The target was IscX, a small protein from Telmatospirillum associated with iron-sulfur cluster assembly; the sequence used may be one domain of it. The binder was a nanobody of 118 residues. Both chains are numbered sequentially from their first residue, so nanobody positions do not follow an antibody numbering scheme.

Target sequence: MNWDDYEGLGRALHEANPDVNHLTVADADLVRLVSALPGFADARIRPDATSLTAVRFAWVAAAEGDDDGSPYDGSA

Starting nanobody sequence: QVQLVESGGGLVQAGGSLRLSCAASGSTYIIEEMGWYRQAPGKQRDFLAVILYDGGSPYADSVKGRFTISRDNAKNTAYLQMNSLKVEDTAVYYCAAILEESPELFYWGQGTQVTVSS

Modelled complex:
């Protein structure tokens, strides 16, 4: 997996970090968590902003889709 | 408070096109990223596309080349142009947004149904 496989990274992040709040992870922590994933390998030291954002949005999909598909908590 | 309202869903024949809109209102914060997802019944929610404030727009492989995301920053609105629609694109489509400096970083819309008939 590399930074361009953001759908695969999103699933891997959710599986490896089920207790981390995917909605509030800062960019630096997101990079650290991806870099620690088994099977992650990329020659780029840092992702570009587009790839990092795509990975974040893919992680949200994996985490929210794994529940009953309701993103609702009425605590807006 | 911030509200995301999707519109433009409906029934369309396979091969047709639809344009979804997601309008963000009620915020003084800058909307950093806006994105689209979909969820068919009994399936997980799928990421489709996101657009960054500067216009960067990554796509999921399943929609690349058929769907185009855009935004109008003056209107706080994102659009998803969906072309060459297939029956497999039938789902509830959700928009989401991240706001700069908001204590709640991620916001969801309530969804709009898209149904593609053969």
């Amino acid at each position: 997996m590399n930074w361009d496989d953001y759908e695969g990274l999103g699933r891997a992040l959710h599986e490896a970090n089920p207790d981390v709040n995917h909605l509030t992870v800062a960019d630096a922590d997101l990079v650290r968590l991806v870099s620690a994933l088994p099977g992650f390998a990329d020659a780029r030291i840092r992702p570009d902003a587009t790839s990092l954002t795509a990975v974040r949005f893919a992680w949200v999909a994996a985490a929210e889709g794994d529940d009953d598909g309701s993103p609702y908590d009425g605590s807006a | 408070q911030v509200q995301l309202v999707e519109s433009g869903g409906g029934l369309v024949q396979a091969g047709g096109s639809l344009r979804l809109s997601c309008a963000a209102s009620g915020s003084t914060y800058i909307i950093e990223e806006m994105g689209w997802y979909r969820q068919a019944p009994g399936k997980q929610r799928d990421f489709l596309a996101v657009i960054l404030y500067d216009g960067g727009s990554p796509y999921a492989d399943s929609v690349k080349g058929r769907f185009t995301i855009s935004r109008d920053n003056a209107k706080n609105t994102a659009y998803l142009q969906m072309n060459s629609l297939k029956v497999e694109d039938t789902a509830v489509y959700y928009c989401a947004a991240i706001l700069e400096e908001s204590p709640e970083l991620f916001y969801w819309g309530q969804g709009t149904q898209v149904t593609v008939s053969s």

No binding measurements support the outcomes below; structures and rankings alike were computed.

The modelled site on the target was mostly helical. Target residues T50, T53, A54, F57, V60 and A61 formed its largely uncharged middle, with Y6 and E7 on another helix and the loop L23 to A26 along one edge. Charged target residues D27, R56 and E64 lay among these groups. F57 was the hub, touched by binder residues from all three CDRs and from the framework.

In the starting model, binder E33 in CDR1 packed against target T53 and F57. In CDR2, V50 lay on T53 and F57, L52 on A49, T50 and T53, and P58 on Y6, T50 and A54. In CDR3, I98 met F57, while F106 covered L23, F57 and V60. The framework added Y37, which hydrogen-bonded to the backbone of F57 and packed on F57 and A61, along with F47 on F57 and A58, Q44 on G65, and W108 on V60 and E64. In each round, replacements were made in the best design so far, called here the parent sequence.

The first round combined E33A in CDR1, S57A in CDR2 and I98L in CDR3. Next to the parent sequence, the E33A/S57A/I98L variant was predicted to bind the target better. E33 had rested on target T53 and F57; A33 kept only F57. A57 grazed T50, which S57 had not reached, and L98 stayed on F57 as I98 had. Taking a negative charge away from the aromatic F57 may have helped, but the three replacements were not separated. All three were carried forward.

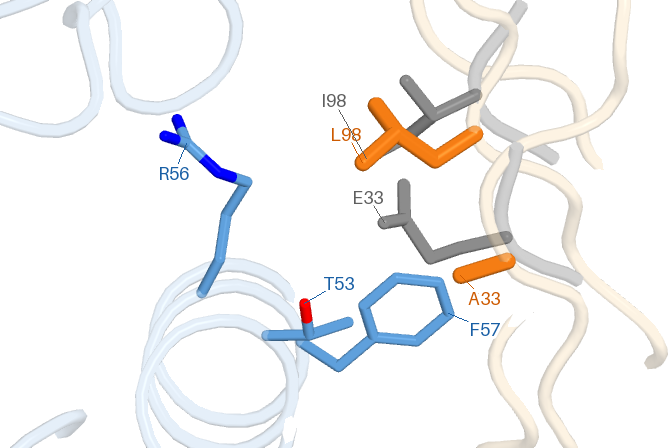
Close-up of E33A and I98L, with the old side chains in gray, the new ones in orange and target residues T53, R56 and F57 in blue. Here and below, any dashes link polar atoms that lie close in one sampled model; some don't hold up in repeat predictions, and the text doesn't count them.

The second round paired V50P in CDR2 with F106L in CDR3. The V50P/F106L variant showed far poorer predicted binding, and the parent sequence was kept. In the parent, V50 packed on target T53, A54 and F57, and F106 on L23, F57 and V60. The variant's model placed neither new side chain reliably, so its contacts could not be compared. Proline restricts the backbone and leucine lacks an aromatic ring; either change could have contributed.

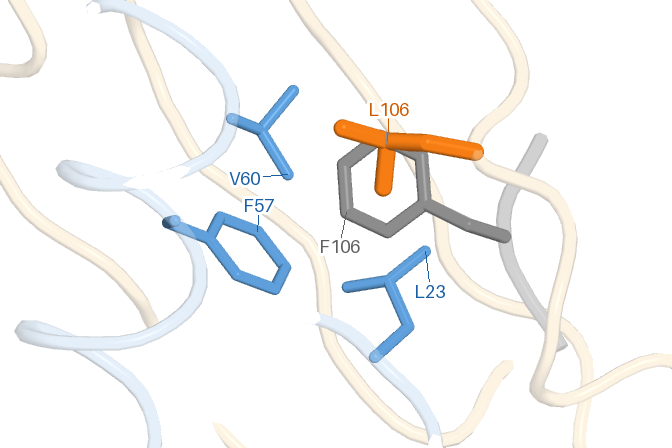
Close-up of F106L beside target residues L23, F57 and V60.

The third round placed two serines in CDR2, V50S and G56S. Assuming the binder acquired V50S/G56S, the complex with the target was predicted to be far less stable, and the pair was dropped. V50 had covered target T53, A54 and F57, whereas S50 kept only F57. S56 touched T50 as lightly as G56 had, and L98 gained contact with R56. The likeliest reason is that serine, smaller and more polar than valine, filled the uncharged patch less well, though G56S came with it.

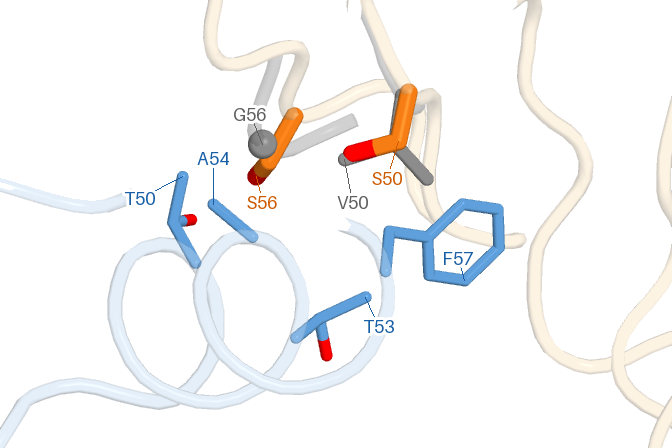
Close-up of V50S and G56S with target residues T50, T53, A54 and F57.

The fourth round joined A57L and Y59M in CDR2 to F106L in CDR3. In comparison to the parent sequence, the binder carrying A57L/Y59M/F106L showed a large predicted loss of affinity for the target, and it was not adopted. L57 brushed target T50 just as A57 had, and M59 brushed Y6 just as Y59 had. The visible change was at position 106, where leucine held F57 and V60 but lost L23. The smaller, non-aromatic side chain may have covered the site less fully, but the contacts do not exclude a cost from the other two replacements.

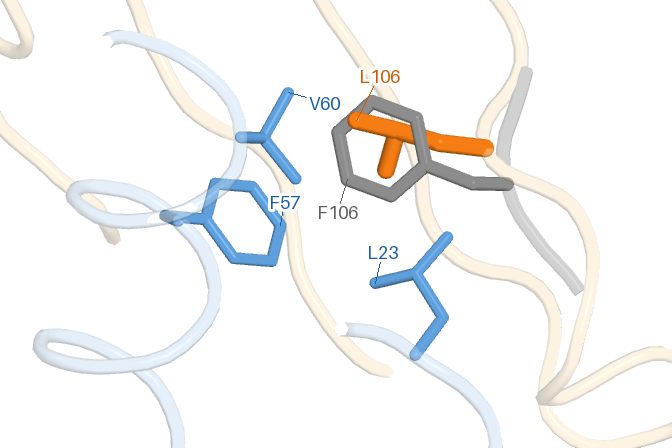
Close-up of F106L near target residues L23, F57 and V60.

The fifth round combined P58A in CDR2 with E104V in CDR3. Seemingly, the predicted affinity of the P58A/E104V variant for the target was higher than that of the parent sequence, and both replacements were carried forward. The contacts do not explain this. P58 had packed on target Y6, T50 and A54, while A58 kept only Y6, and V50 lost T53. Neither E104 nor V104 made a steady contact. The model therefore improved with fewer contacts, and the share of each replacement stayed unknown.

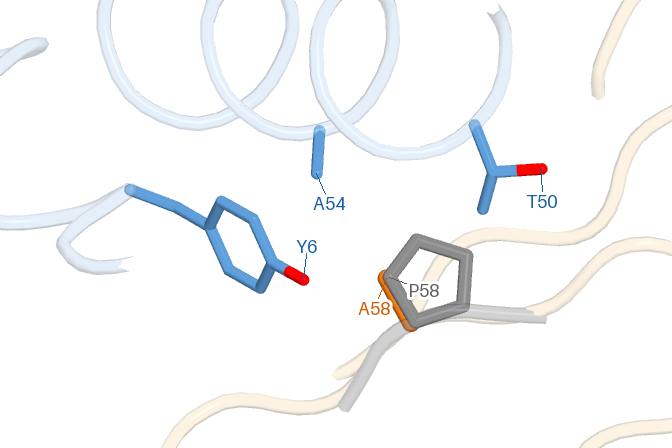
Close-up of P58A facing target residues Y6, T50 and A54.

The sixth round changed G56A in CDR2 and F106Y in CDR3. Mutant: G56A/F106Y; predicted classification: about affinity-neutral. The parent sequence stayed in place. A56 packed on target T50, which G56 had only grazed, and Y106 held the same L23, F57 and V60 as F106. Elsewhere, binder F47 gained Y6 and P103 gained T24. Tyrosine keeps the aromatic ring of phenylalanine, which may be why position 106 accepted it. The extra contacts brought no predicted gain.

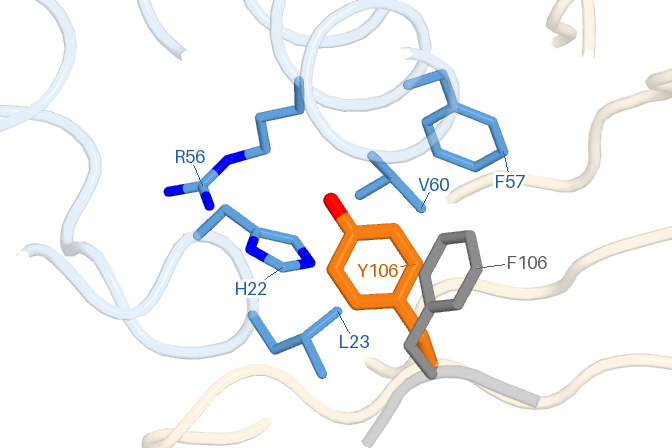
Close-up of F106Y among target residues H22, L23, R56, F57 and V60.

The seventh round made three replacements in CDR3: L98A, V104L and F106Y. Next to the parent sequence, the L98A/V104L/F106Y variant was predicted to bind the target about equally well, so the parent was retained. A98 kept target F57 but lost the R56 contact of L98. Y106 kept L23 and V60 but lost F57. Against those losses, L104 reached L23, where V104 had no steady contact, and F47 gained Y6. Binder D46 also came near E7, a pairing of like charges. Gains and losses may have offset one another.

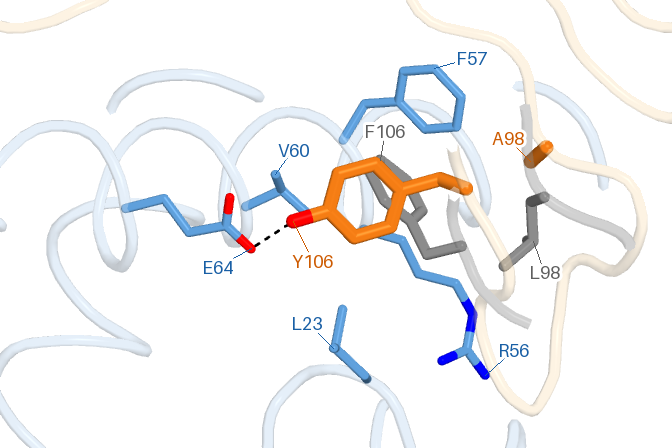
Close-up of L98A and F106Y with target residues L23, R56, F57, V60 and E64.

The eighth round paired G56S in CDR2 with V104I in CDR3. The G56S/V104I variant showed roughly unchanged predicted binding, and neither replacement was carried forward. S56 packed on target T50 more firmly than G56. I104 lightly touched L23, V25 and R56, where V104 had no steady partner. Isoleucine is only slightly larger than valine and equally nonpolar, so a small effect at position 104 is plausible.

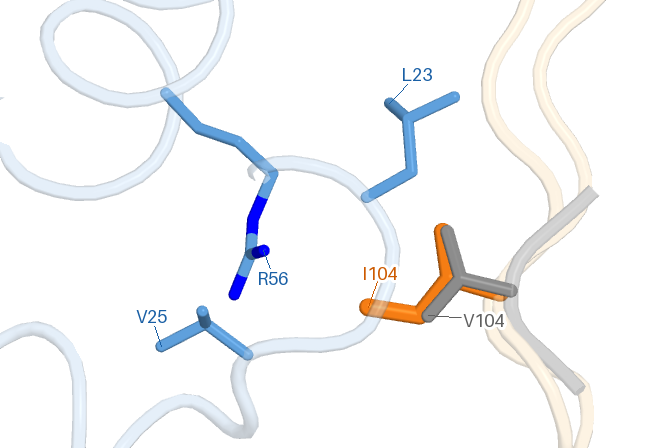
Close-up of V104I with target residues L23, V25 and R56.

The ninth round changed E32D in CDR1 and E100L in CDR3. Assuming the binder acquired E32D/E100L, the complex with the target was predicted to be more stable, and both replacements entered the parent sequence. Position 32 had no steady contact before or after. E100 had none either, but L100 lightly touched target D27 and R56. Y37 added V60 to its contacts and V104 settled on T24, while binder D61 came near E7, a like-charge pairing that would not be expected to help. Removing a negative charge from the neighborhood of D27 may have been favorable, though E32D was not tested apart from E100L.

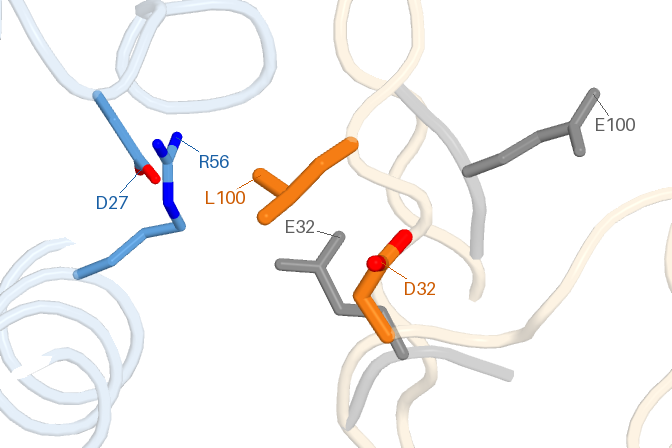
Close-up of E32D and E100L with target residues D27 and R56.

The tenth round combined G35E in CDR1 with F106I in CDR3. In comparison to the parent sequence, the binder carrying G35E/F106I showed a large predicted loss of affinity for the target, and the parent was kept. G35 had lightly touched target F57, and F106 had covered L23, F57 and V60. The variant yielded no trustworthy placement, leaving its new contacts unknown. A charged, much larger side chain beside F57 and the loss of the ring at 106 are both plausible causes, and this pair cannot rank them.

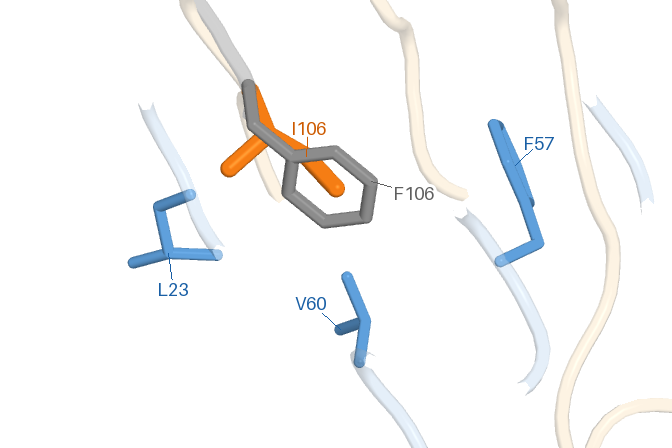
Close-up of F106I, with the variant laid onto the earlier design's pose, near target residues L23, F57 and V60.

The eleventh round made G56A and Y59W, both in CDR2. Seemingly, the predicted affinity of the G56A/Y59W variant for the target was lower than that of the parent sequence, and the pair was set aside. A56 packed on target T50, a firmer contact than G56 had made, and W59 touched Y6 as lightly as Y59 had. The contacts offer no explanation for the loss. G56A had been part of a near-neutral combination earlier, so the larger tryptophan is a possible cause, but not an isolated one.

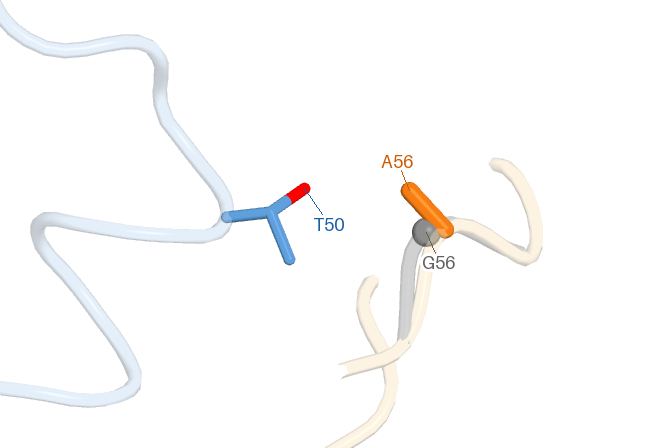
Close-up of G56A beside target residue T50.

The twelfth round replaced two CDR3 leucines, L100D and L105S. Mutant: L100D/L105S; predicted classification: affinity-reducing. The parent sequence was unchanged. L100 had lightly touched target D27 and R56; D100 held neither steadily. Position 105 had no steady contact with either residue. Y37 lost V60, and the like-charge approach of binder D61 to E7 disappeared. Returning a negative charge to the vicinity of D27 may have been unfavorable, although L105S could also have contributed.

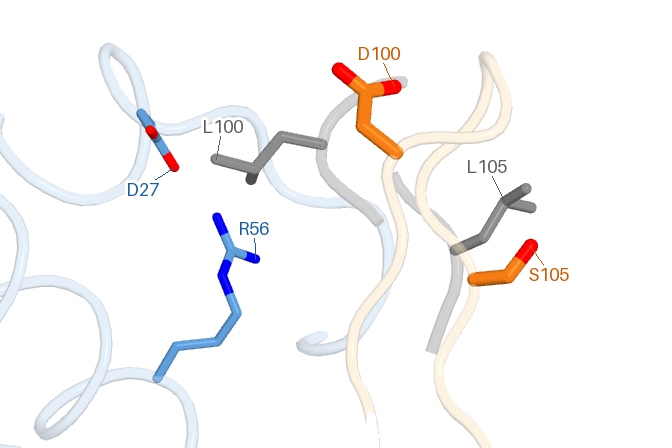
Close-up of L100D and L105S with target residues D27 and R56.

The thirteenth round introduced two larger aromatic side chains, L52Y in CDR2 and A96W in CDR3. Next to the parent sequence, the L52Y/A96W variant was predicted to bind the target far worse, and it was not adopted. L52 had packed on target A49, T50 and T53, and A96 had lightly touched F57. The model gave no dependable position for the new side chains. Both replacements added considerable bulk where the parent already fitted closely, which may have disrupted the interface, but their effects cannot be divided.

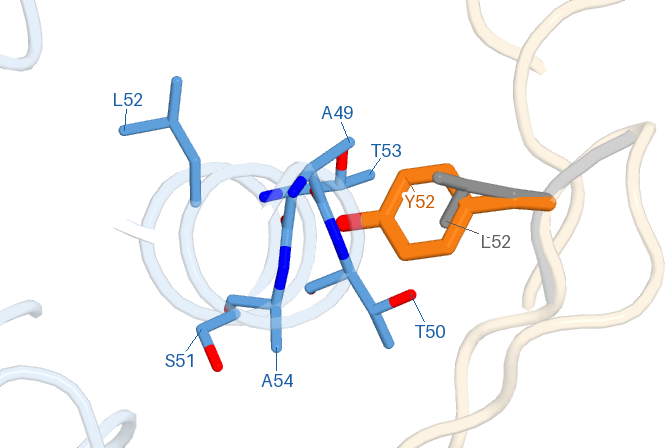
Close-up of L52Y, with the variant laid onto the earlier design's pose, near target residues A49, T50, S51, L52, T53 and A54.

The fourteenth round changed A58P and Y59F in CDR2. The A58P/Y59F variant showed far poorer predicted binding, and the parent sequence stood. P58 regained target T50 and A54 in addition to Y6, V50 regained T53, and F59 touched Y6 as lightly as Y59 had. The interface thus had more contacts and a much worse prediction. The rigidity of proline may have carried a cost that the contacts do not show, but Y59F also removed a hydroxyl group and could have played a part.

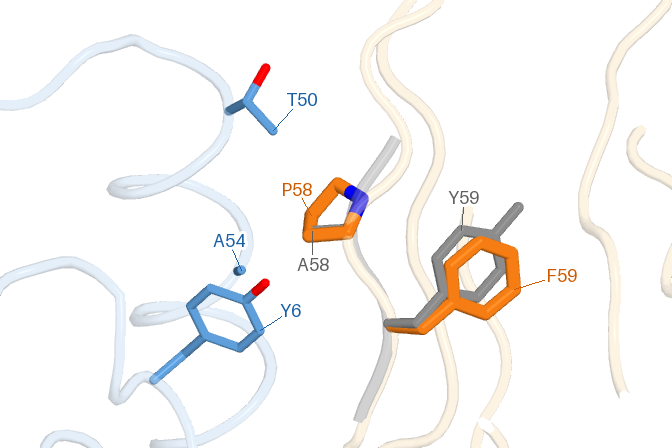
Close-up of A58P and Y59F with target residues Y6, T50 and A54.

The fifteenth round paired L100G with F106L, both in CDR3. Assuming the binder acquired L100G/F106L, the complex with the target was predicted to be less stable, and neither replacement was kept. G100 lost the light touches on target D27 and R56, while L106 held L23 and V60 but lost F57. V104 formed a backbone-to-backbone hydrogen bond with L23 and packed on R56, giving up T24. These gains did not compensate in the prediction, perhaps because both replacements removed nonpolar bulk.

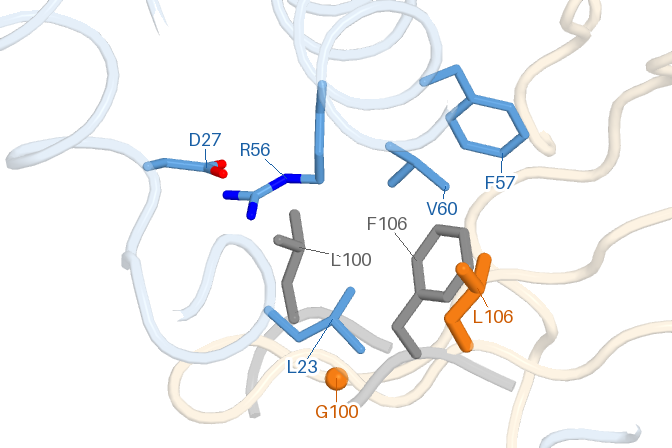
Close-up of L100G and F106L with target residues L23, D27, R56, F57 and V60.

The sixteenth round combined A33L in CDR1, A58L in CDR2 and A96T in CDR3. In comparison to the parent sequence, the binder carrying A33L/A58L/A96T showed a large predicted loss of affinity for the target, and the parent was retained. A33 had packed on target F57, A58 on Y6, and A96 had lightly touched F57. No reliable placement emerged for the replacements. All three enlarged a small side chain at the interface, so crowding is a reasonable inference, without showing which position was most sensitive.

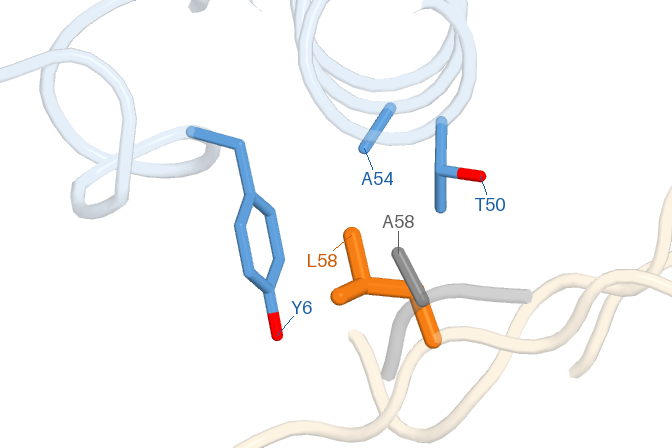
Close-up of A58L near target residues Y6, T50 and A54.

The seventeenth round joined G56L in CDR2 to L98F in CDR3. Seemingly, the predicted affinity of the G56L/L98F variant for the target was far lower than that of the parent sequence, and it was rejected. L56 touched target T50 as lightly as G56 had, and F98 packed on the same R56 and F57 as L98. Around them, L105 gained T24, while Y37 lost V60 and V104 lost T24; the like-charge approach of D61 to E7 also vanished. The larger side chains may have disturbed their surroundings, but the modest contact changes do not account for so large a drop.

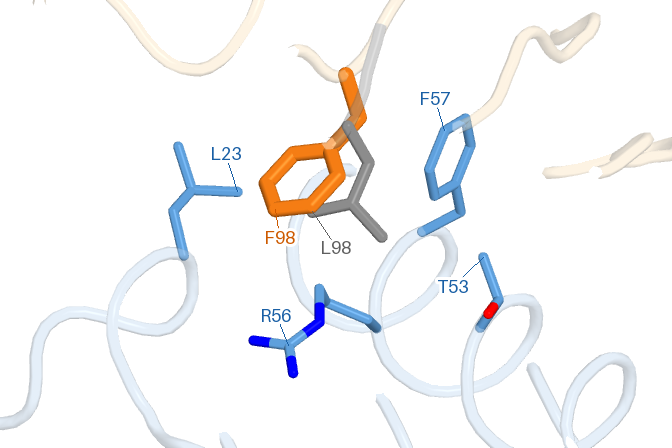
Close-up of L98F with target residues L23, T53, R56 and F57.

The eighteenth round changed A33P in CDR1 and G56L in CDR2. Mutant: A33P/G56L; predicted classification: strongly affinity-reducing. The parent sequence was kept. P33 packed on target T53 as well as F57, L56 packed on T50, and binder Q44 gained a hydrogen bond to R11. Y37 lost V60, V104 lost T24, and D61 no longer approached E7. The local gains did not translate into better predicted binding. Proline's rigidity and leucine's bulk are both possible causes.

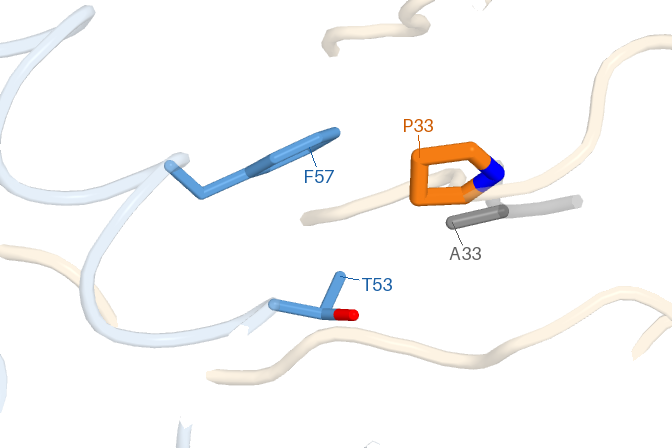
Close-up of A33P with target residues T53 and F57.

The nineteenth round paired G56S in CDR2 with L98F in CDR3. Next to the parent sequence, the G56S/L98F variant was predicted to bind the target far worse, and the parent remained in place. S56 packed on target T50, and F98 again held R56 and F57. L105 gained L23 and T24, while V104 lost T24 and D61 moved away from E7. The contacts again fail to explain the size of the loss. Phenylalanine's larger, flatter side chain may have fitted less well than leucine, with the contribution of S56 unresolved.

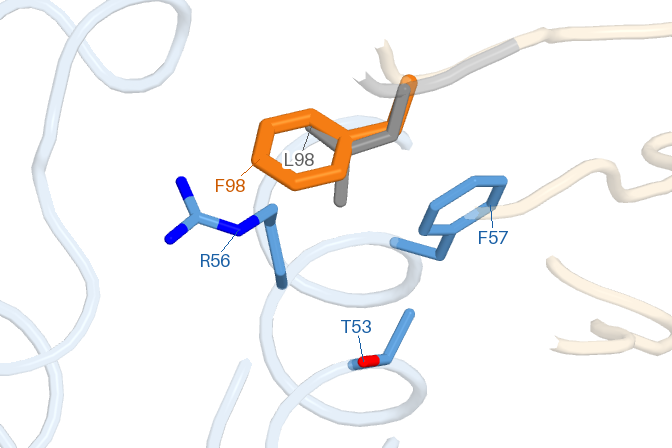
Close-up of L98F with target residues T53, R56 and F57.

The best design overall was therefore the one reached in the ninth round. It carried E32D, E33A, S57A, P58A, I98L, E100L and E104V relative to the start, and was predicted to bind far better than the starting nanobody, with a confidently modelled interface.

Best nanobody sequence: QVQLVESGGGLVQAGGSLRLSCAASGSTYIIDAMGWYRQAPGKQRDFLAVILYDGGAAYADSVKGRFTISRDNAKNTAYLQMNSLKVEDTAVYYCAALLLESPVLFYWGQGTQVTVSS

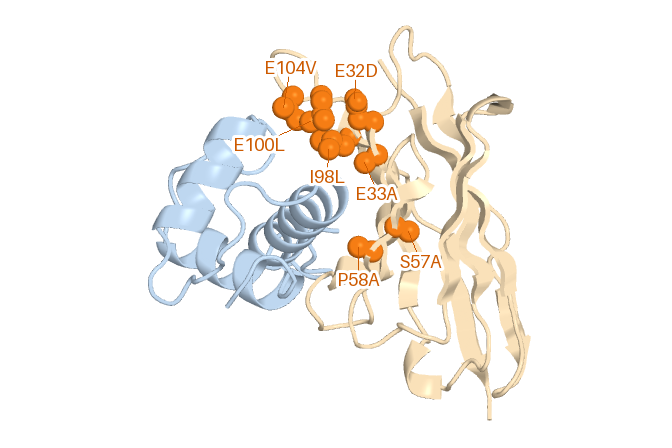
The whole complex of the best design, with the target in pale blue, the binder in pale orange and side chains that differ from the start shown as orange spheres.

Taken together, the predictions favored a binder that covers target F57 and its uncharged neighbors with well-fitted nonpolar side chains. Position 106 carried much of this role and favored an aromatic residue: phenylalanine served throughout, tyrosine appeared in two near-neutral combinations, and every combination with leucine or isoleucine was predicted to be worse. At position 50, valine was favored over serine and proline. Leucine at 52 covered A49, T50 and T53, and its one tested replacement, tyrosine, came in a combination that failed badly in the model. The framework residues Y37, F47, Q44 and W108 completed the interface and were never varied.

Small residues were favored where the binder ran close to the target. Alanine at 33 was part of an improvement over glutamate, while leucine and proline there appeared in much worse variants. Alanine at 58 fared better than proline in both directions of exchange, though always with a companion replacement. Glycine at 35 and alanine at 96 also appeared best left small. At 56, alanine and serine gave mixed results in combination, both leucine variants were much worse, and firmer contact with T50 brought no predicted gain.

In the rest of CDR3, leucine suited position 98; alanine was tolerated in one combination, but phenylalanine accompanied two large losses despite keeping the same contacts. Leucine at 100, near D27 and R56, was favored over glutamate, aspartate and glycine, which argues for a nonpolar side chain there. At 104, valine entered with an improvement, and leucine or isoleucine made little difference.

The features to avoid were negative charge against F57 or near D27, added bulk at close-fitting small positions, and proline at 33, 50 or 58. Because every round changed at least two residues, these remain preferences of the predictions rather than isolated effects. Contact number alone was a poor guide: some variants gained contacts and were still predicted to bind far worse.